# Nanobody substitutions against a Poaceae autophagy-related protein

The target was an autophagy-related protein from the grass family, Poaceae.

Target sequence: MAKTSSFKLEHPLEKRQSEANRIREKYPDRIPVIVEKAERSDIPDIDKKKYLVPADLTVGQFVYVVRKRIKLSAEKAIFIFVKNTLPPTAALMSSIYEENKDEDGFLYMTYSGENTFGVL

Starting nanobody, numbered sequentially rather than by an antibody scheme: EVQLVESGGGVVQPGGSLRLSCAASGFSLGDYLMAWYRQAAGIERELIASIFDDGVTFYVDSVKGRFTISRDNSENTMYLQMNSLRAEDTGLYYCARLAIVPGDPSYWGQGTLVTVSS

Predicted structure:
């Protein structure tokens, strides 16, 4: 069974909200994003979970960033989900953020080697 | 020390072309995510083109087919070839080395002005 986000378990809501607010004030052109691996996926672990993403990157560009961070072989697929749904690759990260940000002010994304979010 | 210096801006008529250069020092630009931004008067800067360390490029729709980002790693220089220029392309053009993780700084040049007028 997948757990609640590791970042949420390690940090109380109040502190997460404070950090996201501070980031948005200091860096209004960046999106605070938490990236975590789907449970039991065979894909490599990511070395860092917290990202400050330029608001005008597309989802596809950010997927490429994550692919590089996990050092995924060129022939292997990666899928990145927001609320169990694959976002359009051409969408701006700022648009995804406004539609999907958590109550704490972070956008949560999960990556997997499988096209379906069936590892819950 | 990381520095980025843009050049090649100027005044051009609609339909014309310009080639912008971004000379990098203090790092090897081929190892980083590099981008061109533009800023029109009264508008926030917008990313228009990017090039990853492995050479993969991305463009916003408004410049696809007209602008080409490229680099010469031996000269440590990035370029933006701008063709079929339009009045709405007028603005200050910046090159940037983008950081995406906390603790890594992003770096920006001073900008070079492009004016498309007739």
């Amino acid at each position: 069974m997948a757990k609640t986000s590791s970042f949420k378990l390690e940090h109380p809501l109040e502190k997460r909200q404070s950090e996201a607010n501070r980031i948005r004030e200091k860096y209004p052109d960046r999106i605070p994003v938490i990236v975590e691996k789907a449970e039991r996926s065979d894909i490599p672990d990511i070395d860092k979970k917290k990202y400050l993403v330029p608001a005008d990157l597309t989802v596809g560009q950010f997927v490429y960033v994550v692919r590089k961070r996990i050092k995924l072989s060129a022939e292997k697929a990666i899928f990145i989900f927001v609320k169990n749904t694959l976002p359009p690759t051409a969408a701006l990260m700022s648009s995804i953020y406004e539609e999907n940000k958590d109550e704490d002010g972070f956008l949560y994304m999960t990556y997997s080697g499988e096209n379906t979010f069936g590892v819950l | 020390e990381v520095q980025l210096v843009e050049s090649g801006g100027g005044v051009v008529q609609p339909g014309g072309s310009l080639r912008l250069s971004c000379a990098a020092s203090g790092f090897s630009l081929g190892d980083y995510l590099m981008a061109w931004y533009r800023q029109a008067a009264g508008i926030e800067r917008e990313l228009i083109a990017s090039i990853f360390d492995d050479g993969v490029t991305f463009y916003v729709d408004s410049v696809k087919g007209r602008f080409t980002i490229s680099r010469d790693n031996s000269e440590n220089t990035m370029y933006l070839q701008m063709n079929s220029l339009r009045a709405e392309d007028t603005g200050l053009y910046y090159c940037a080395r983008l950081a995406i993780v906390p603790g890594d700084p992003s770096y920006w040049g001073q900008g070079t002005l492009v004016t498309v007028s007739s």

All structures and binding effects here are computed predictions that only experiments could confirm.

## 1. I100V

Binder I100, in CDR3, lay against target Y51, V53, P54 and V65 and shared a backbone hydrogen bond with target L52. I100V was predicted to be advantageous and became the template for further substitutions.

Valine lost touch with target V53 and P54 but kept the other contacts. Hydrogen bonds appeared from binder Y37 to target D56 and from the binder V101 backbone to target R30, so the smaller side chain may have let the nanobody settle differently.

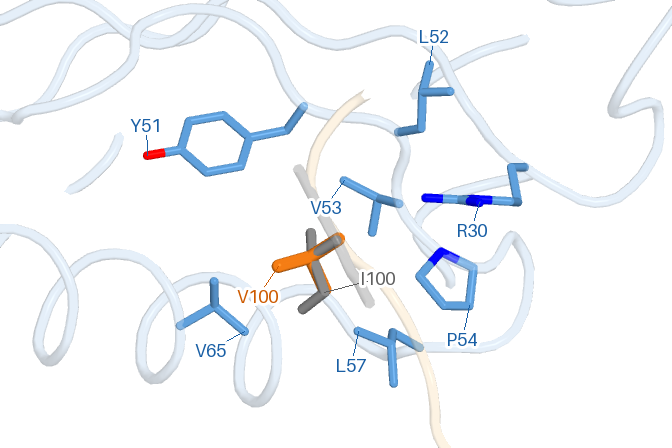
I100V, with the old side chain in gray, the new one in orange, and target residues including Y51, L52 and V65 in blue. Each close-up shows one of several predicted models, with close polar atoms joined by dashes; some don't hold up in repeat predictions, and the text doesn't count them.

## 2. L98M

L98M replaced a CDR3 leucine that rested on target P54. The variant scored far below the template and was set aside. It had no reliable predicted pose, but a flexible, unbranched methionine may fit the proline ring less snugly than leucine.

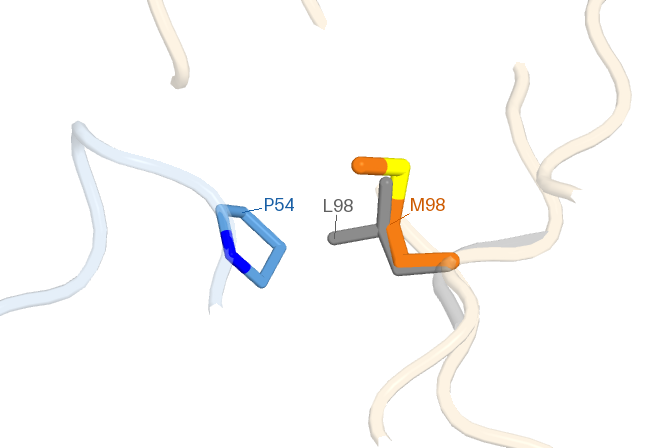
L98M, overlaid on the template's pose, beside target P54.

## 3. F52Y

In CDR2, F52Y added a hydroxyl to a ring that contacted target Y64 and V65. This was predicted to be severely damaging, and the model could not place the binder with confidence. The hydroxyl may have lacked room or a hydrogen-bond partner on this nonpolar patch of helix.

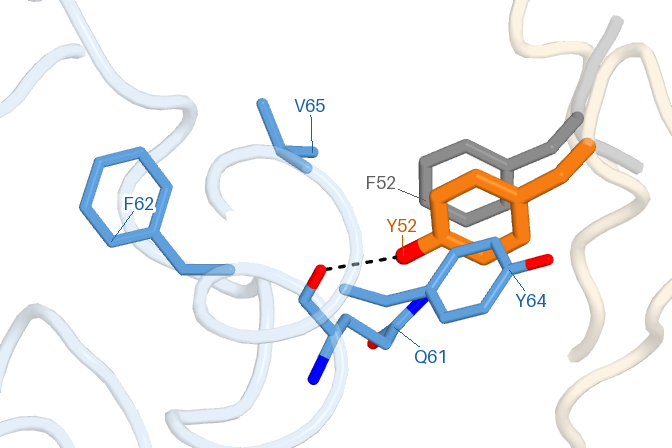
F52Y among target Q61, F62, Y64 and V65.

## 4. D53P, A99L and S106R

These substitutions spanned CDR2 and CDR3. Binder D53 had formed a salt bridge with target K68, the A99 backbone had hydrogen-bonded to target R30, and S106 had grazed the same arginine. By the model, the variant was far less likely to bind.

No dependable complex emerged. Losing the salt bridge, crowding the loop or bringing positive charge near target R30 could each have contributed.

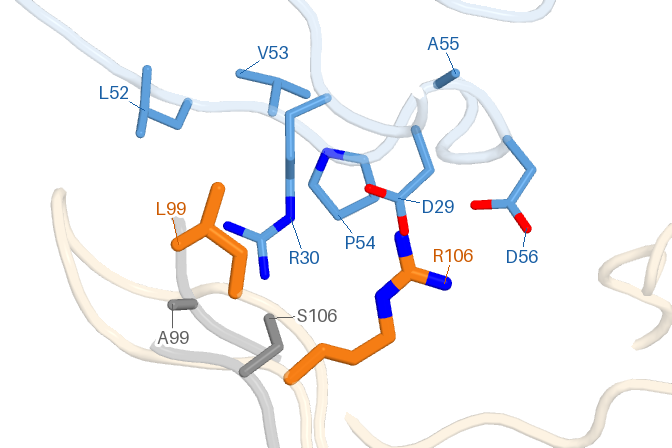
A99L and S106R near target D29, R30, L52 and P54.

## 5. V100E

V100E put an acid where the binder's valine touched target Y51 and V65 and paired with the backbone of target L52. It scored far below the template, leaving the binding geometry uncertain. A likely reason was the cost of stripping water from a carboxylate in largely hydrophobic surroundings.

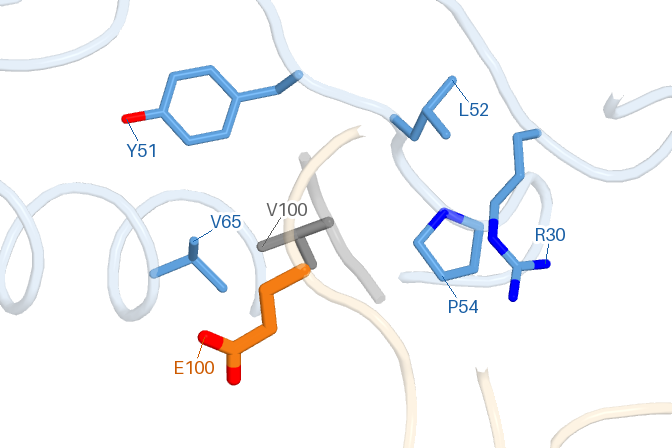
V100E with target R30, Y51, L52, P54 and V65.

## 6. D53Y, V100W and P102Y

Aromatic residues replaced binder D53, the partner of target K68; binder V100, which met target Y51 and V65; and binder P102, which lay along target K50, Y51 and L52. The combination was predicted to be highly damaging.

Without a trustworthy pose, the cause stayed open. The larger rings may have pushed CDR3 off the target strand, and the charge at binder position 53 was also gone.

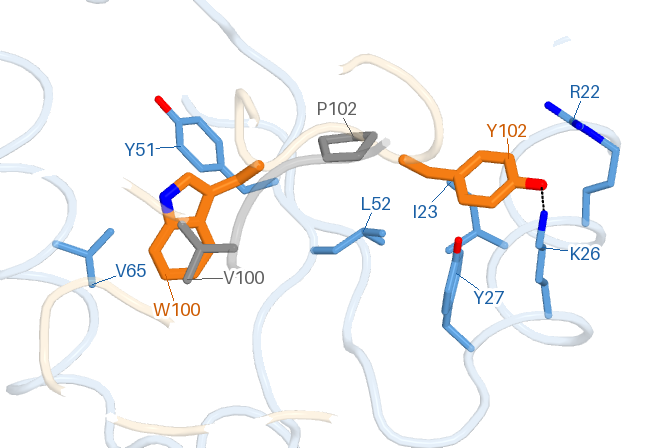
V100W and P102Y with target residues including Y27, Y51, L52 and V65.

## 7. V100L, V101Y and P102T

This trial changed consecutive CDR3 residues, all of which touched target Y51. Binder V100 also met target L52 and V65, binder V101 met target R30 and K48, and binder P102 met target K50 and L52. The variant scored far below the template.

Its placement was uncertain. Losing proline's rigid ring could have loosened the loop, although this trial alone could not separate that from the added bulk next door.

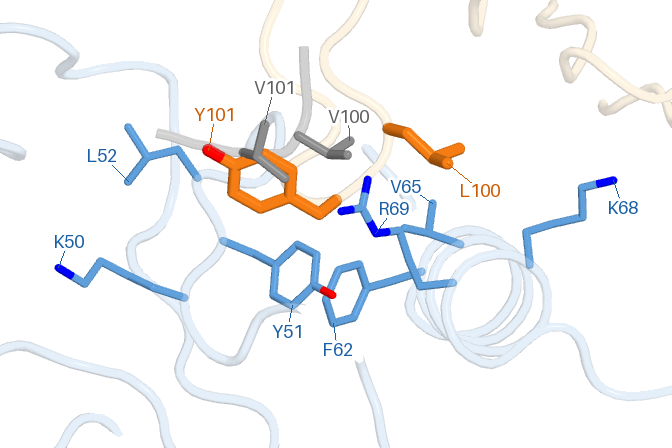
V100L and V101Y, overlaid on the template's pose, near target Y51, L52, V65 and R69.

## 8. F58N

Binder F58, in CDR2, leaned on Q61 and Y64 of the target helix. With F58N, the model judged binding far less likely and offered no convincing arrangement. Small, polar asparagine probably could not replace the broad packing surface of the ring.

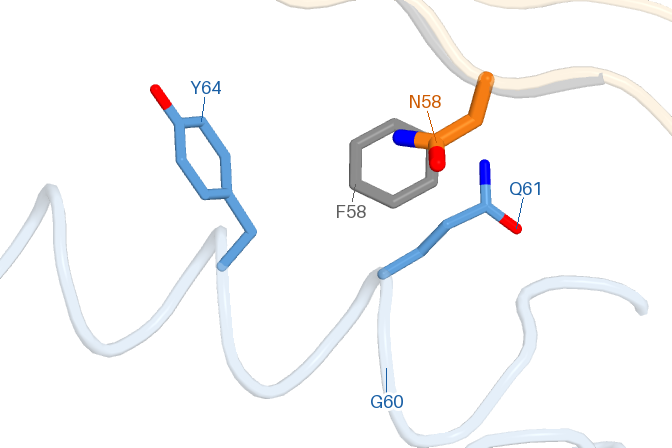
F58N, overlaid on the template's pose, beside target G60, Q61 and Y64.

## 9. F58M

F58M exchanged the same ring, which covered target Q61 and Y64, for a flexible nonpolar chain. It was predicted to be strongly damaging, and no new contacts could be assigned reliably. Hydrophobic character alone seemed insufficient, suggesting that the ring's flat shape mattered.

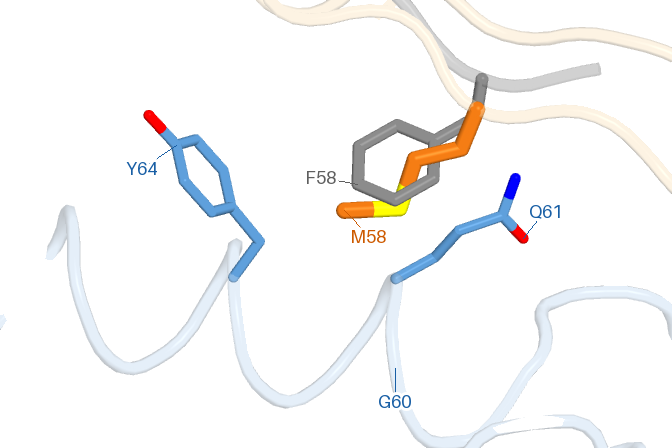
F58M next to target G60, Q61 and Y64.

## 10. S50E

Binder S50, in CDR2, hydrogen-bonded to target Q61. S50E scored far below the template and gave no credible pose. Glutamate can also accept hydrogen bonds, but it may have been too long for this space, or been repelled by nearby target D56.

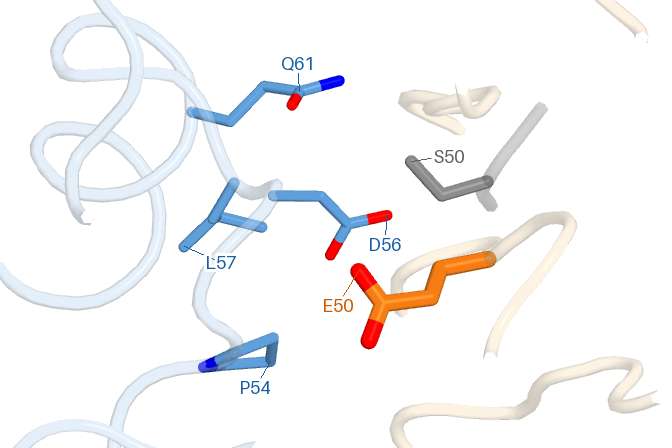
S50E with target P54, D56, L57 and Q61.

## 11. F52D

F52D placed a short acid where the binder's phenylalanine met target Y64 and V65. The variant was far less likely to bind, by the model, and its orientation was unresolved. Together with F52Y, this suggested that the patch preferred a wholly nonpolar side chain.

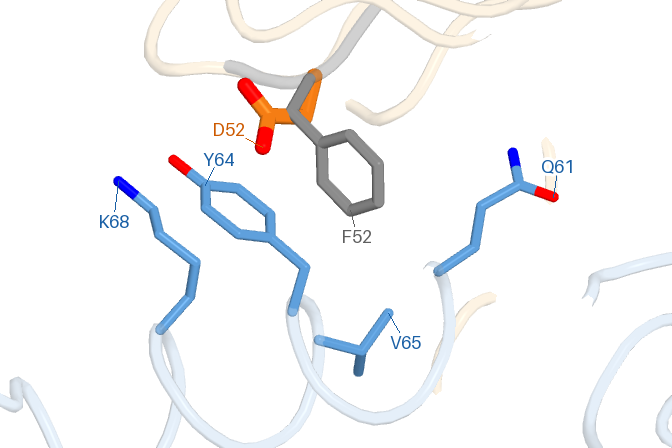
F52D, overlaid on the template's pose, near target Q61, Y64, V65 and K68.

## 12. P105E

P105E changed a CDR3 proline that had no consistent contact with the target. The substitution was predicted to be advantageous and joined I100V in the template.

The glutamate lay against target Y27 and hydrogen-bonded to it. Its reach and polar tip probably extended the interface onto this target loop, though freeing the backbone from proline may also have helped.

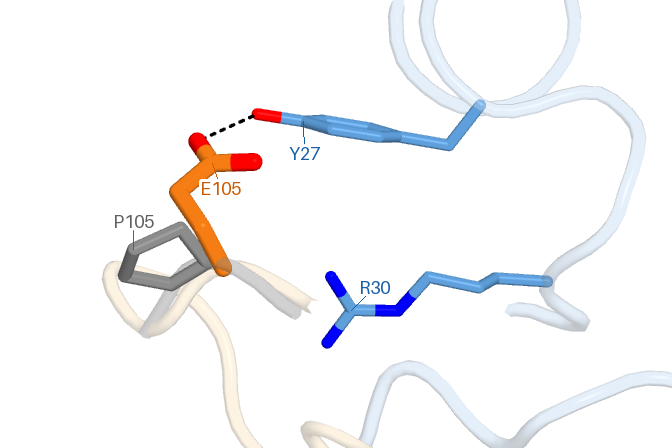
P105E beside target Y27 and R30.

## 13. F58L

F58L put a branched aliphatic residue in place of the binder ring that contacted target Q61 and Y64. It scored far below the template, with no well-defined complex. Leucine thus fared like asparagine and methionine, strengthening the inference that this site favored an aromatic face.

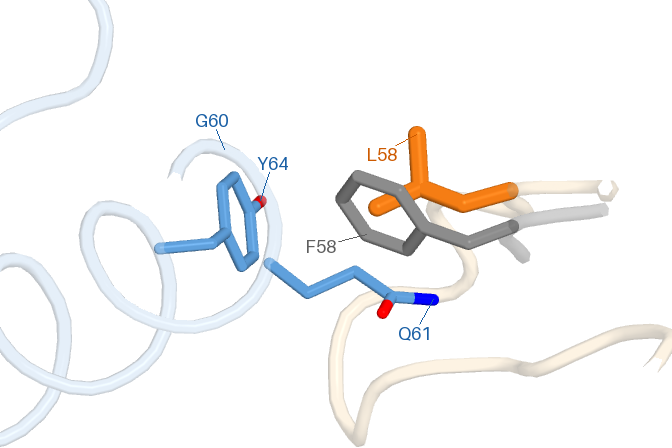
F58L with target G60, Q61 and Y64.

## 14. A99G, V100L and V101Y

Before these substitutions, the backbones of binder A99 and V101 hydrogen-bonded to target R30, and V101 also touched target K48 and Y51. Binder V100 paired with the backbone of target L52 and contacted target V65. The variant scored above the template and replaced it.

The backbone bonds persisted, and L100 still met target V65. Y101 kept the valine's contacts and also reached target R69, while binder P102 lost contact with target Y51. The tyrosine's reach was a plausible benefit, but this trial did not isolate it. Since V100L and V101Y had also appeared in trial 7, P102T became a suspect there, although binder positions 99 and 105 differed too.

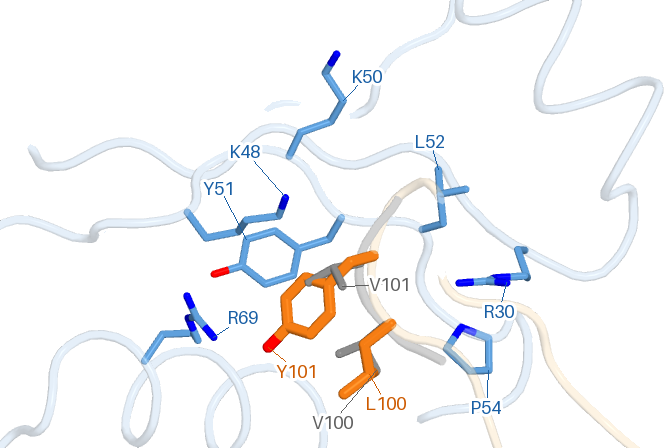
V100L and V101Y with target residues including R30, K48, Y51, L52 and R69.

## 15. G99A

G99A restored the methyl group at a binder position whose backbone hydrogen-bonded to target R30. It was predicted to be tolerated, scoring about level with the template, which kept glycine.

Alanine lost that bond and only brushed target R30, L52 and P54, while binder P102 regained contact with target Y51. These shifts may have offset each other, and glycine appeared unnecessary for the gain in trial 14.

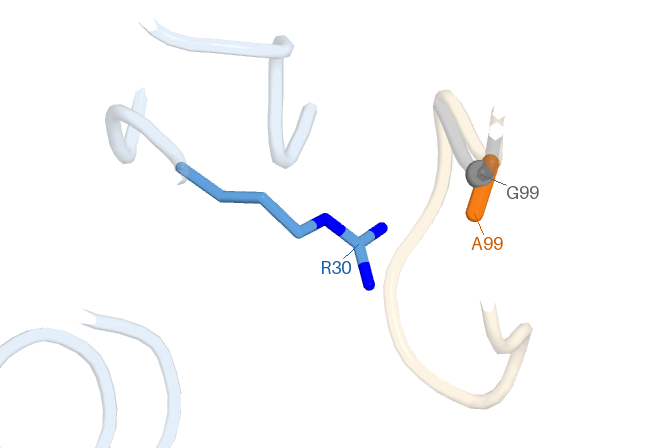
G99A beside target R30.

## 16. S50G, L98G and E105F

Binder S50 had hydrogen-bonded to target Q61, binder L98 had rested on target P54, and binder E105 had touched and hydrogen-bonded to target Y27. Replacing them together was predicted to be very damaging.

The model found no position it could trust. The glycines removed contacting side chains and phenylalanine lacked a polar tip, so any of the substitutions might have been responsible.

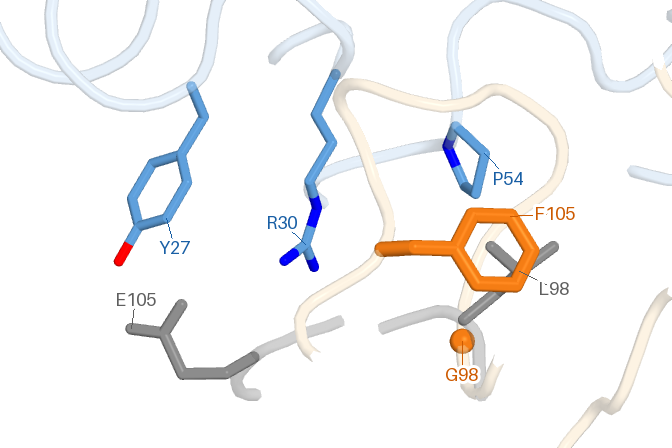
L98G and E105F, overlaid on the template's pose, near target Y27, R30 and P54.

## 17. Y101V

Y101V reverted the binder tyrosine that contacted target K48, Y51 and R69 and bonded through its backbone to target R30. By the model, this variant was less likely to bind, so the template kept Y101.

Valine still touched target K48 and Y51 but lost the interactions with target R69 and R30. This single change supported a contribution from tyrosine in trial 14, probably because its long ring could span from the target's strand to its helix.

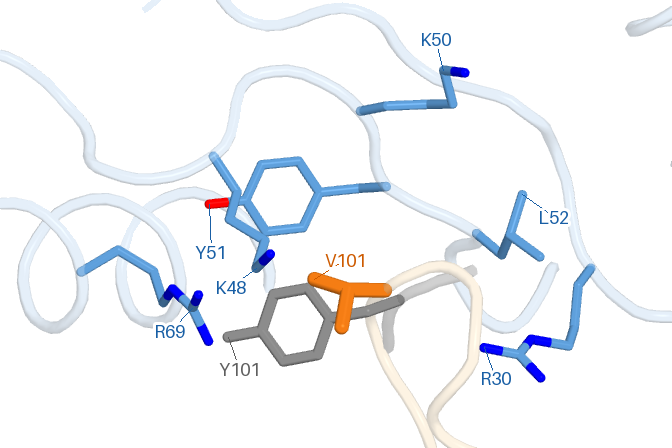
Y101V with target residues including R30, K48, Y51 and R69.

## 18. F58L, L100F and D104A

In the template, binder F58 lay on target Q61 and Y64, binder L100 engaged target L52 and V65, and binder D104 made a backbone hydrogen bond to target R30. The combined substitutions scored far below the template and yielded no reliable structure.

F58L had been very damaging alone and could have accounted for the result, so little could be inferred about L100F or D104A.

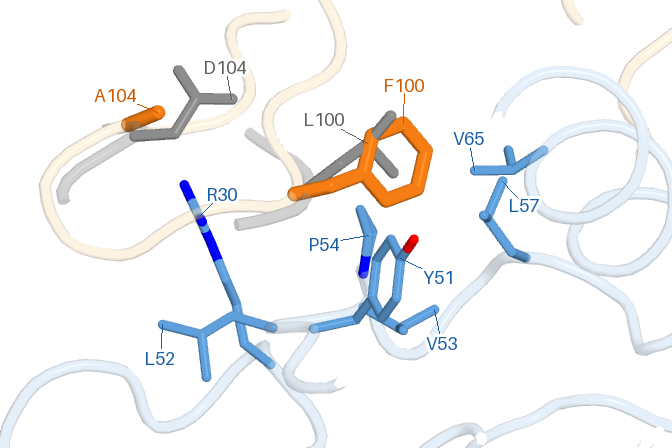
L100F and D104A with target residues including R30, Y51, L52 and V65.

## The final design

The best design was the template from trial 14. It carried A99G, I100L, V101Y and P105E relative to the start, scored far above it, and had a confidently predicted interface.

Final sequence: EVQLVESGGGVVQPGGSLRLSCAASGFSLGDYLMAWYRQAAGIERELIASIFDDGVTFYVDSVKGRFTISRDNSENTMYLQMNSLRAEDTGLYYCARLGLYPGDESYWGQGTLVTVSS

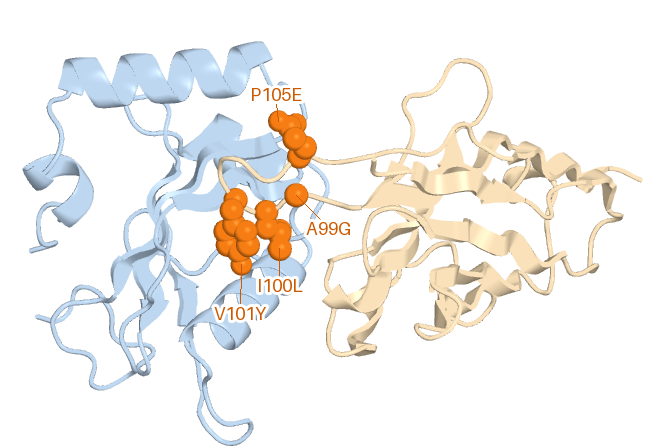
The final complex, with the target in pale blue, the binder in pale orange, and side chains that differ from the start as orange spheres.

## What the predictions favored

Against the target helix, the predictions favored keeping CDR2 intact: binder F52 on target Y64 and V65, binder F58 on target Q61 and Y64, and small, polar binder S50 bonded to target Q61. Binder D53 and D54 supplied acids for target K68, though neither was tested alone. Nearby, framework Y37 and L47 met target D56.

Along the target strand, they favored a CDR3 with backbone hydrogen bonds to target L52 and to R30 just before the neighboring target residues in its own strand. The preferred binder side chains were leucine at 98 for target P54, a modest aliphatic residue such as valine or leucine at 100, tyrosine at 101 to reach target R69, and glutamate at 105 for target Y27. Binder position 99 accepted glycine or alanine. Keeping binder P102 looked prudent, although it was changed only in combinations.

The predictions argued against replacing either CDR2 phenylalanine and against putting an acid at binder position 50, 52 or 100. Even the conservative F52Y and L98M were predicted to be highly damaging. Overall, the model favored preserving the central packing while adding contacts with target Y27 and R69.